The starting design was an antibody Fv set against the transcription factor Pcc1 of Nitrososphaera, with its heavy-chain CDR-H3 loop lying along a target strand and reaching the adjacent helices. All structures and outcomes described here were computed, and none was confirmed by experiment.

Target sequence: MKSYRAKIRVSAKSSRVAASIHDALAPDLKRLPKTEGRAAISLKNSDIIFDIETPDIASLRASINSYIRLADASYKCIVTAASNN

Starting design, numbered sequentially along each chain: VH: EVQLVESGAEVKKPGASVKVSCKASGYTFTDSLIHWVRQAPGQRLEWMGWIFANNGETKYSQKFQDRVTITRDTSASTAYMELSSLRSEDTAIYYCARTRAIQLNPGLTVYAEPLDYWGQGTLVTVSS VL: QSALTQPASVSGSPGQSITISCTGTSSDIGDGDDVSWFQQHPGKAPKLMLYDDTERASGVSSRFSGSKSGNTASLTISGLQAEDEADYYCSSRAGENKRVFGGGTKLTVL

Folding the sequences together gives this model.
């Protein structure tokens, strides 16, 4: 059975923003069903790294798109919260 | 069929400037960094700088920052590198190479495989 | 000024495995992460073989593998073939997505 892997690097402008996005997303990644594959998230300086493994290419593409959209949404929430203070 | 096609070889005298072009095709040009890397005969690869084709932002190697200018024309899907005050040691092949980059929002950019496609190289010869 | 250290040359026979090392200077290259490897045949542009330490670029044979331990990255080529004879460069990503290159290693297949 083949598995499909991708590593996605999302760079933020600061390490503080990257850490906030990482912390916001890490619990959600732990709740993925094993049958849909696995994903890991890590933080390196100002970069958030998603390591994704799925049983087929269609699932890989869907996961990549989902994580990119979650990172974007998390950033927008963080920026909005900072502006209100 | 991603391609980066560079302009032709140049012969220059010391003190002159050279401007090398790099025309991209087969992908969305604005979704990339275009790097410039040179290689003198028999020498190592030397990174000079990049431009983000999306917004025109540049970063330069400390070695070249006073003499290099990287620009782009999005309507022509072309990046340019201009090196001024040429010396004989600037004789080299000048490559462009891309890294796909998508800006999700002002604070987040996604990067793919670095330097995944290269131009064919432009020989610049500086001789008196 | 950052630099990555590679051996000047390595050699091997067809069918053997060889390893090329790449050692960074920790203070000169920032974080020293994201090692990539490039293959360059004479007169040709470099070709991306590996990125992010271990990931193969699209279309690259599984004979090429990468690893990283401490400040040293390694490129291993198994089942050497004549066409593997080339120069190999490691590169790391520095701050602001700048690049640092190693001095290159000439691989000879005997």
């Amino acid at each position: 059975m083949k598995s499909y892997r991708a590593k996605i690097r999302v760079s933020a402008k600061s390490s503080r923003v990257a850490a906030s996005i990482h912390d916001a997303l890490a619990p959600d990644l732990k709740r993925l069903p094993k049958t849909e594959g696995r994903a890991a998230i890590s933080l390196k300086n100002s970069d958030i790294i998603f390591d994704i493994e799925t049983p087929d290419i269609a699932s890989l593409r869907a996961s990549i798109n989902s994580y990119i959209r979650l990172a974007d949404a998390s950033y927008k929430c963080i920026v909005t919260a900072a502006s209100n203070n | 069929e991603v391609q980066l096609v560079e302009s032709g070889a140049e012969v220059k005298k010391p003190g002159a400037s050279v401007k090398v072009s790099c025309k991209a095709s087969g992908y969305t040009f604005t979704d990339s960094l275009i790097h410039w890397v040179r290689q003198a005969p028999g020498q190592r690869l030397e990174w000079m700088g990049w431009i983000f084709a999306n917004n025109g932002e540049t970063k330069y190697s400390q070695k070249f920052q006073d003499r290099v200018t990287i620009t782009r024309d999005t309507s022509a899907s072309t990046a340019y590198m201009e090196l001024s005050s040429l010396r004989s040691e600037d004789t080299a092949i000048y490559y462009c190479a891309r890294t796909r980059a998508i800006q999700l929002n002002p604070g987040l950019t996604v990067y793919a495989e670095p330097l995944d496609y290269w131009g064919q190289g432009t020989l610049v010869t500086v001789s008196s | 000024q950052s630099a990555l250290t590679q051996p000047a040359s390595v050699s091997g026979s067809p069918g053997q495995s060889i390893t090329i090392s790449c050692t960074g200077t920790s203070s000169d290259i920032g974080d020293g992460d994201d090692v990539s490897w490039f293959q360059q045949h004479p007169g040709k542009a470099p070709k991306l073989m590996l990125y992010d330490d271990t990931e193969r670029a699209s279309g690259v044979s599984s004979r090429f593998s990468g690893s990283k331990s401490g400040n040293t990255a390694s490129l291993t080529i198994s089942g050497l073939q004549a066409e593997d004879e080339a120069d190999y460069y490691c590169s790391s990503r520095a701050g602001e997505n700048k690049r640092v290159f190693g001095g290159g290693t000439k691989l000879t297949v005997l």

Heavy-chain Thr109 and Tyr111 paired backbone to backbone with target Ser11 and Arg9, and between them heavy-chain Val110 rested on target Val10. Heavy-chain Leu108 sat among target Val10, Ala12, Ile21, Ala71 and Tyr75, while heavy-chain Leu104, Asn105 and Gly107 met the helix bearing target Ile68, Asp72 and Tyr75. Light-chain Asp33, Asp34 and Asp52 formed salt bridges with target Arg9, as did light-chain Glu55 with target Arg5. Light-chain Arg93 lay against target Arg9 and bridged to target Asp47. Each design was built on the best so far, called the template, and compared with it.

The first design, with heavy-chain p.Thr109Ile and p.Tyr111Phe, was predicted to bind more strongly than the start. Both positions kept their backbone bonds to target Ser11 and Arg9, while heavy-chain Val110 eased away from target Val10. Each swap removed a hydroxyl and left a side chain suited to a strand, but the contacts did not explain the gain or assign it to either. Both were carried forward.

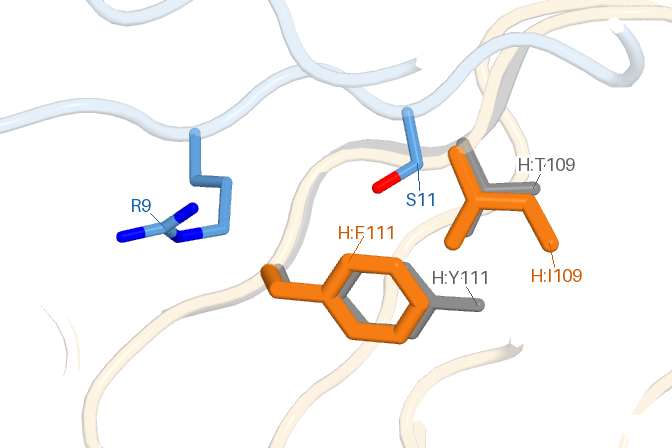
Heavy-chain p.Thr109Ile and p.Tyr111Phe, with old side chains in gray, new ones in orange, and target Arg9 and Ser11 in blue. In every panel, a dashed line is a polar contact in that particular model; the text counts only contacts that most of the models share.

Heavy-chain p.Ile109Asp with light-chain p.Arg93Asp was predicted to weaken binding greatly. The heavy-chain aspartate kept the backbone bond to target Ser11, but the light-chain aspartate lost touch with target Arg9, as did the salt bridge from light-chain Asp33. Heavy-chain Leu108 also withdrew from target Ile21 and Ala71. The added negative charge may have unseated the loop, though either swap could have been responsible.

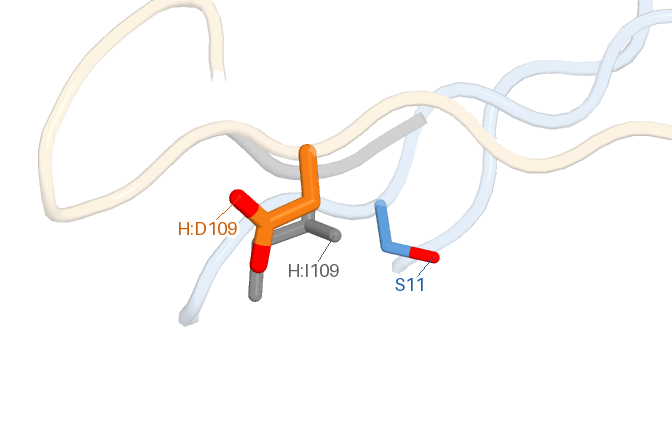
Heavy-chain p.Ile109Asp beside target Ser11.

With heavy-chain p.Leu108Tyr and p.Ile109Glu in place, the modelled binder fell far short of the template. Leucine had filled a largely nonpolar pocket, and isoleucine had paired with target Ser11. The variant could not be placed reliably, so its contacts were unknown. An oversized ring in the pocket and a charge beside it were both plausible causes.

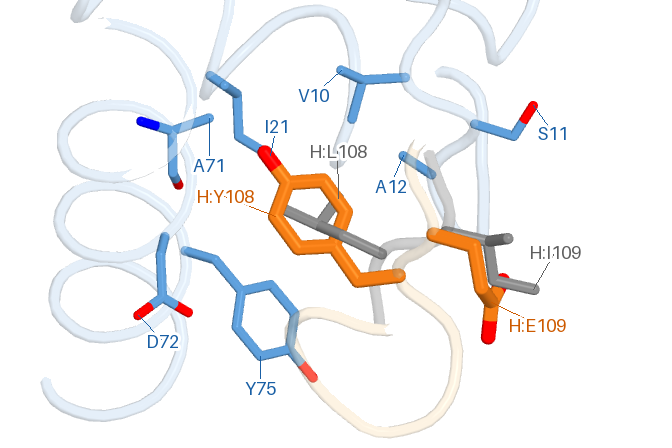
Heavy-chain p.Leu108Tyr and p.Ile109Glu with target Val10, Ser11, Ala12, Ile21, Ala71, Asp72 and Tyr75.

Relative to the template, heavy-chain p.Val110Phe with light-chain p.Asp31Gln was computed to strongly disfavor complex formation. Valine had only grazed target Ile8, Arg9 and Val10, whereas phenylalanine pressed on Ile8. The backbone bond at light-chain position 31 moved from target Lys44 to Asn45, and light-chain Lys68 approached the similarly charged Lys44. Heavy-chain Leu104 left target Asp72, and the light-chain Asp33 bridge broke, suggesting a wider shift in the interface.

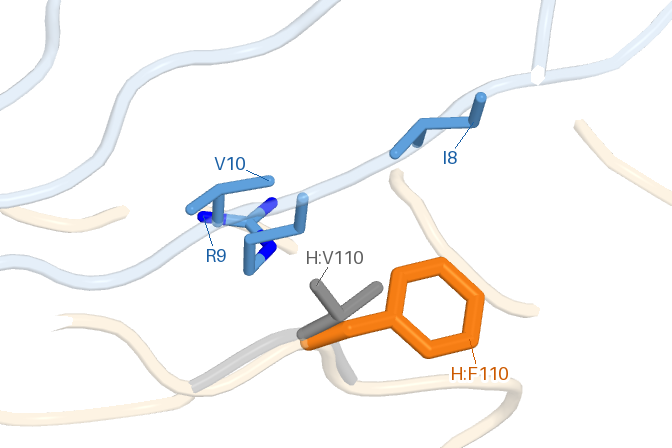
Heavy-chain p.Val110Phe with target Ile8, Arg9 and Val10.

The design carrying heavy-chain p.Gly107Arg and light-chain p.Asp52Asn was expected to bind much less strongly. In the template, the glycine backbone bonded to target Tyr75, and the aspartate touched target Lys7 and paired with Arg9. No dependable arrangement emerged for the variant. Crowding at the glycine site, loss of the charge pair, or both might have been at fault.

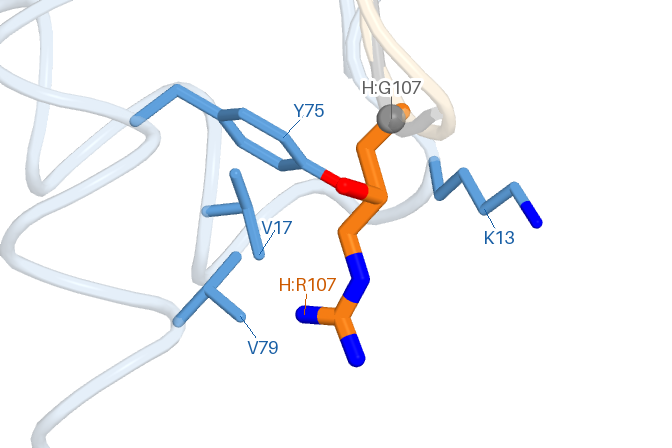
Heavy-chain p.Gly107Arg with target Lys13, Val17, Tyr75 and Val79.

Heavy-chain p.Val110Trp alone was predicted to weaken binding greatly. Like phenylalanine, tryptophan replaced a glancing touch with packing against target Ile8, and again heavy-chain Leu104 lost target Asp72 and light-chain Asp33 lost target Arg9. A large ring here seemed to gain its contact by displacing other parts of the binder.

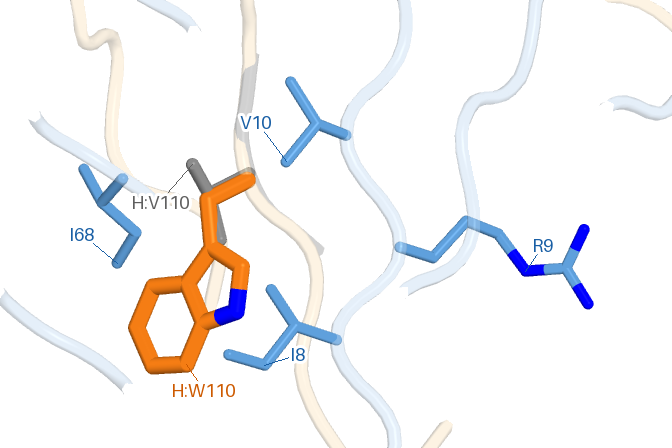
Heavy-chain p.Val110Trp with target Ile8, Arg9, Val10 and Ile68.

With heavy-chain p.Phe111Tyr and light-chain p.Gly32Lys, the modelled binder underperformed the template. The restored tyrosine, like phenylalanine, bonded to the backbone of target Arg9 and lay against Ser11. Glycine had brushed target Lys44, whereas lysine found no lasting partner. Repulsion between the lysines was possible, but could not be separated from a cost of the returning hydroxyl.

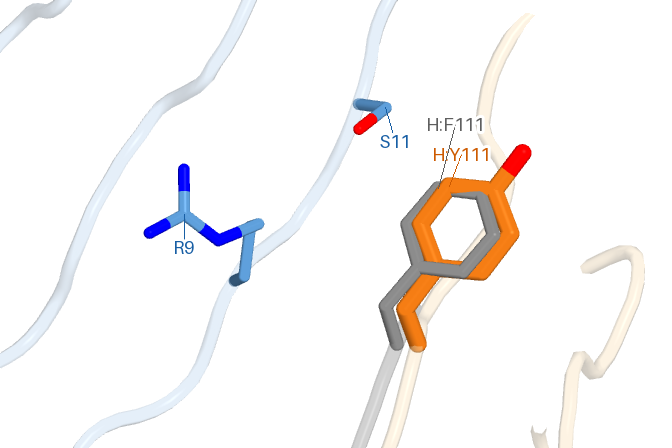
Heavy-chain p.Phe111Tyr with target Arg9 and Ser11.

Light-chain p.Gly32Tyr seemed, in the prediction, to strongly disfavor complex formation. Where glycine had scarcely reached target Lys44, tyrosine lay against Lys44 and Asn45 and hydrogen-bonded to the latter, while the light-chain Asp33 bridge was lost. The new contacts brought no net benefit, perhaps because this loop needed the small size or backbone freedom of glycine.

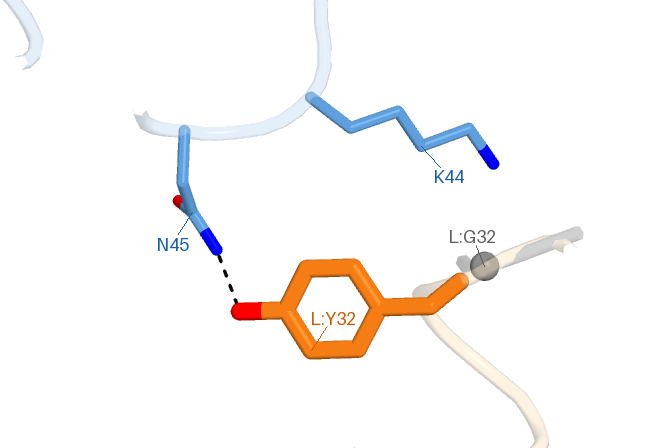
Light-chain p.Gly32Tyr with target Lys44 and Asn45.

The heavy-chain p.Gly107Trp design was expected to bind far less strongly. Glycine had offered its backbone to target Tyr75, and with tryptophan the complex could not be modelled with confidence. Together with the earlier arginine design, this suggested that the loop had no room for a large side chain here.

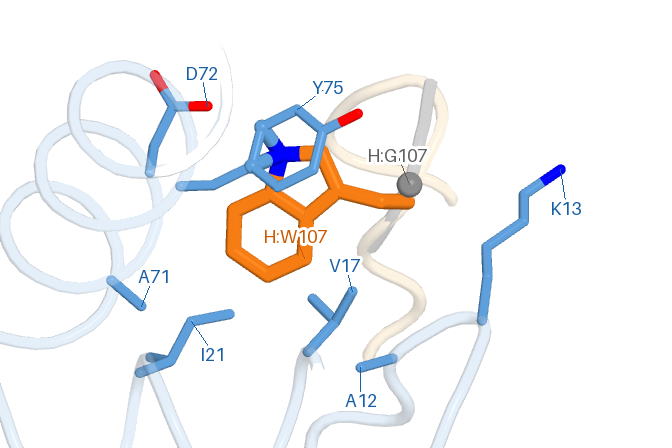
Heavy-chain p.Gly107Trp with target Ala12, Lys13, Val17, Ile21, Ala71, Asp72 and Tyr75.

Light-chain p.Asp31Gln alone was predicted to leave binding about unchanged, and it was not kept. The aspartate's backbone bond to target Lys44 disappeared without replacement, so it appeared dispensable. This pointed to heavy-chain p.Val110Phe as the main liability when the two swaps were combined.

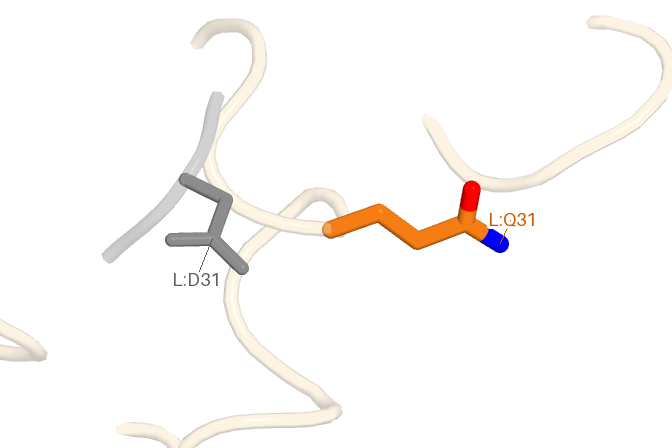
Light-chain p.Asp31Gln, with the old binder laid onto the new pose and no target residue near enough to draw.

With heavy-chain p.Ala112Tyr in place, the binder was predicted to outbind the template. Alanine had made no lasting contact, whereas tyrosine reached target Ile8, plausibly extending the nonpolar interface from a position with room for a ring. The light-chain Asp33 bridge was lost here too, so its loss alone was unlikely to explain the earlier setbacks. This design became the template.

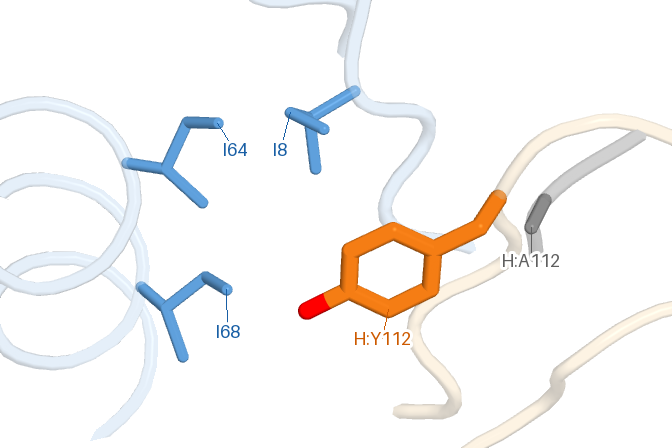
Heavy-chain p.Ala112Tyr with target Ile8, Ile64 and Ile68.

Relative to the new template, light-chain p.Arg93Gly seemed to leave computed complex formation unaffected, and it was set aside. Glycine gave up the arginine's packing against target Arg9, and the light-chain Asp34 bridge to that residue also went. Relief of repulsion between the arginines may have offset these losses.

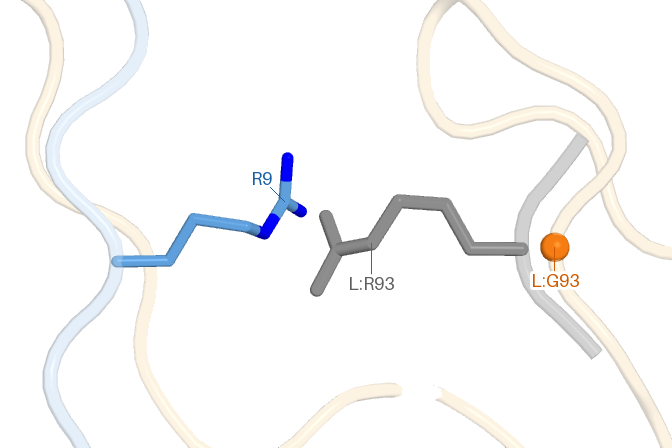
Light-chain p.Arg93Gly beside target Arg9.

The design with light-chain p.Asp31Tyr and p.Arg93Tyr was expected to bind less strongly. Light-chain position 31, unengaged in this template, gained hydrogen bonds to target Lys44 and Asn45, while light-chain position 93 let go of target Arg9. That arginine gained packing from heavy-chain Phe111 but lost its bridge to light-chain Asp34. These mixed changes did not single out either swap.

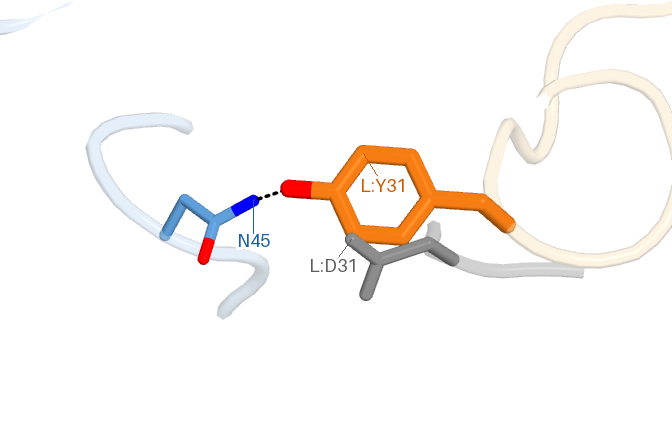
Light-chain p.Asp31Tyr beside target Asn45.

Heavy-chain p.Leu104Ile with light-chain p.Arg93Tyr was predicted to leave binding much as it was, and the template stood. Isoleucine held target Ile68 but not Asp72, and the tyrosine again made no stable contact in place of the one with target Arg9. Unless their effects cancelled, both swaps were tolerated, perhaps because aliphatic packing on Ile68 sufficed.

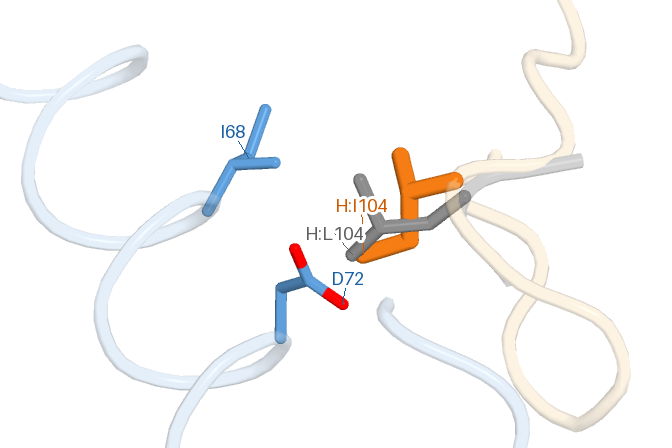
Heavy-chain p.Leu104Ile with target Ile68 and Asp72.

With heavy-chain p.Glu113Asn, the modelled binder appeared to match the template, which was retained. Neither side chain engaged the target steadily, consistent with the charge mattering little here. The light-chain Asp33 bridge to target Arg9 returned without evident benefit.

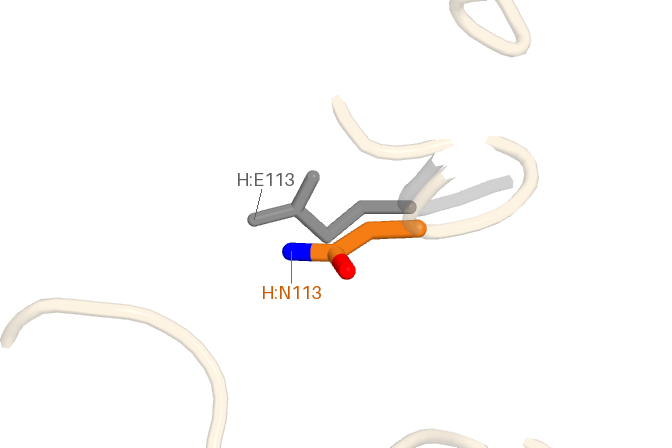
Heavy-chain p.Glu113Asn, with no target residue near enough to draw.

Heavy-chain p.Leu108Phe was computed to strongly disfavor complex formation. Leucine had nestled among target Val10, Ala12, Ile21, Ala71 and Tyr75, whereas the variant had no trustworthy placement. Since phenylalanine is also nonpolar, the pocket seemed to select for size and shape, in keeping with the earlier design that put tyrosine there.

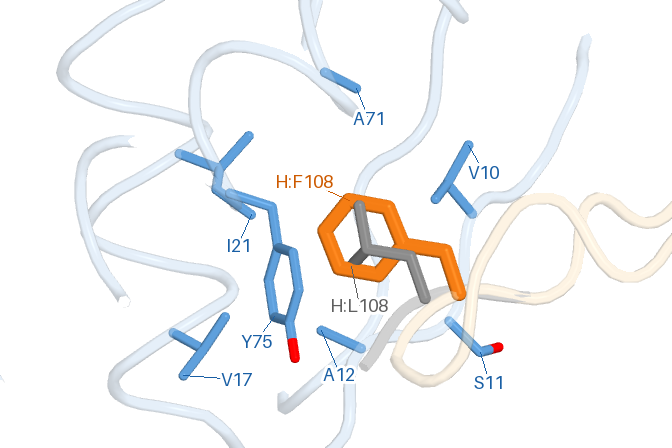
Heavy-chain p.Leu108Phe with target Val10, Ser11, Ala12, Val17, Ile21, Ala71 and Tyr75.

The design combining heavy-chain p.Val110Ala and light-chain p.Arg93Tyr was expected to bind less strongly. In this template valine rested on target Ile68, which alanine only skimmed, and heavy-chain Leu104 lost target Asp72. The tyrosine exchanged contact with target Arg9 for a hydrogen bond to target Asp47. Because it had been tolerated in another pairing, the shortened heavy-chain side chain was the likelier cause, although it was not tested alone.

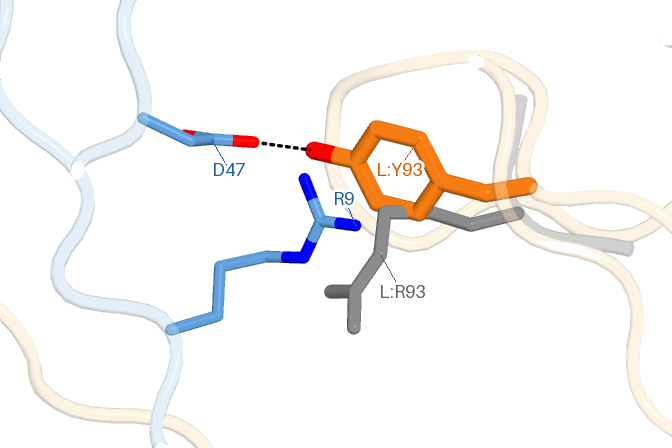
Light-chain p.Arg93Tyr with target Arg9 and Asp47.

Heavy-chain p.Pro106Gly was predicted to weaken binding greatly. The backbone bond at this position switched from target Lys13 to Asp72, which also drew in heavy-chain Gly107 and Leu108. Meanwhile heavy-chain Asn105 lost target Asp72 and Tyr75, and heavy-chain Gly107 lost Tyr75. The rigid proline had probably held the turn in a shape that glycine could not maintain.

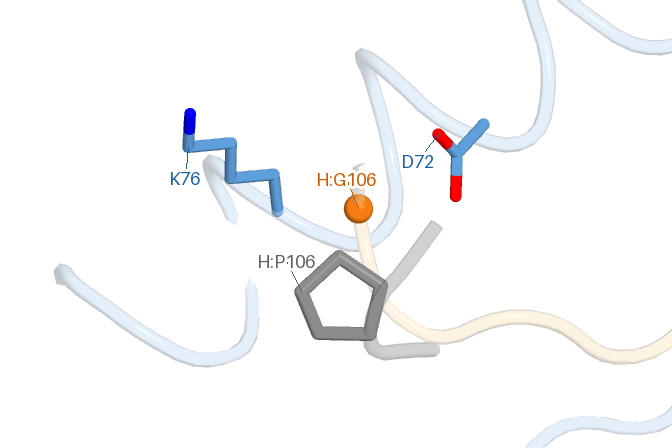
Heavy-chain p.Pro106Gly with target Asp72 and Lys76, the old binder laid onto the new pose.

The best design overall carried heavy-chain p.Thr109Ile, p.Tyr111Phe and p.Ala112Tyr with an unchanged light chain. Its interface was modelled confidently, and it was predicted to bind far better than the start.

Final design: VH: EVQLVESGAEVKKPGASVKVSCKASGYTFTDSLIHWVRQAPGQRLEWMGWIFANNGETKYSQKFQDRVTITRDTSASTAYMELSSLRSEDTAIYYCARTRAIQLNPGLIVFYEPLDYWGQGTLVTVSS VL: QSALTQPASVSGSPGQSITISCTGTSSDIGDGDDVSWFQQHPGKAPKLMLYDDTERASGVSSRFSGSKSGNTASLTISGLQAEDEADYYCSSRAGENKRVFGGGTKLTVL

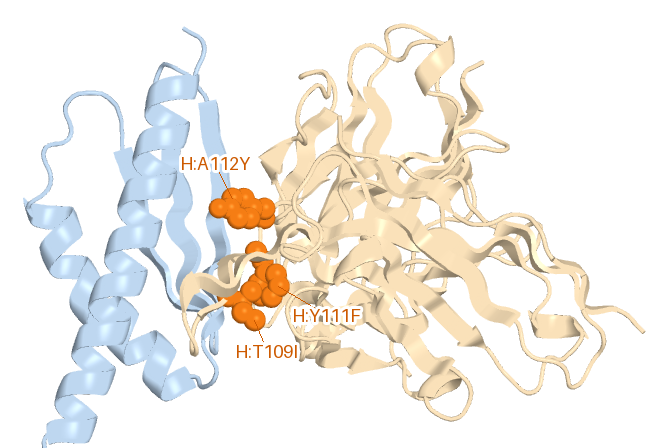
The whole final complex, with the target in pale blue, the binder in pale orange, and side chains that differ from the start as orange spheres.

Taken together, the predictions favored a CDR-H3 that paired its backbone with target Arg9 and Ser11 and fitted nonpolar side chains between strand and helices. On the heavy chain, this meant leucine in the pocket at 108, a Pro106–Gly107 turn that kept Asn105 against target Asp72 and Tyr75, leucine or isoleucine at 104, and a valine-sized residue at 110. Heavy-chain Ile109 and Phe111 were favored as a pair, and target Ile8 was best reached by tyrosine at heavy-chain position 112. The light chain set acidic residues against target Arg5, Lys7 and Arg9, although the bridges from light-chain Asp33 and Asp34 appeared expendable and light-chain Arg93 replaceable. The predictions argued against bulky residues at heavy-chain positions 107, 108 and 110, glycine at 106, and large replacements for light-chain Gly32. Acidic residues at heavy-chain position 109 and alanine at 110 also seemed best avoided, though these were seen only alongside other swaps.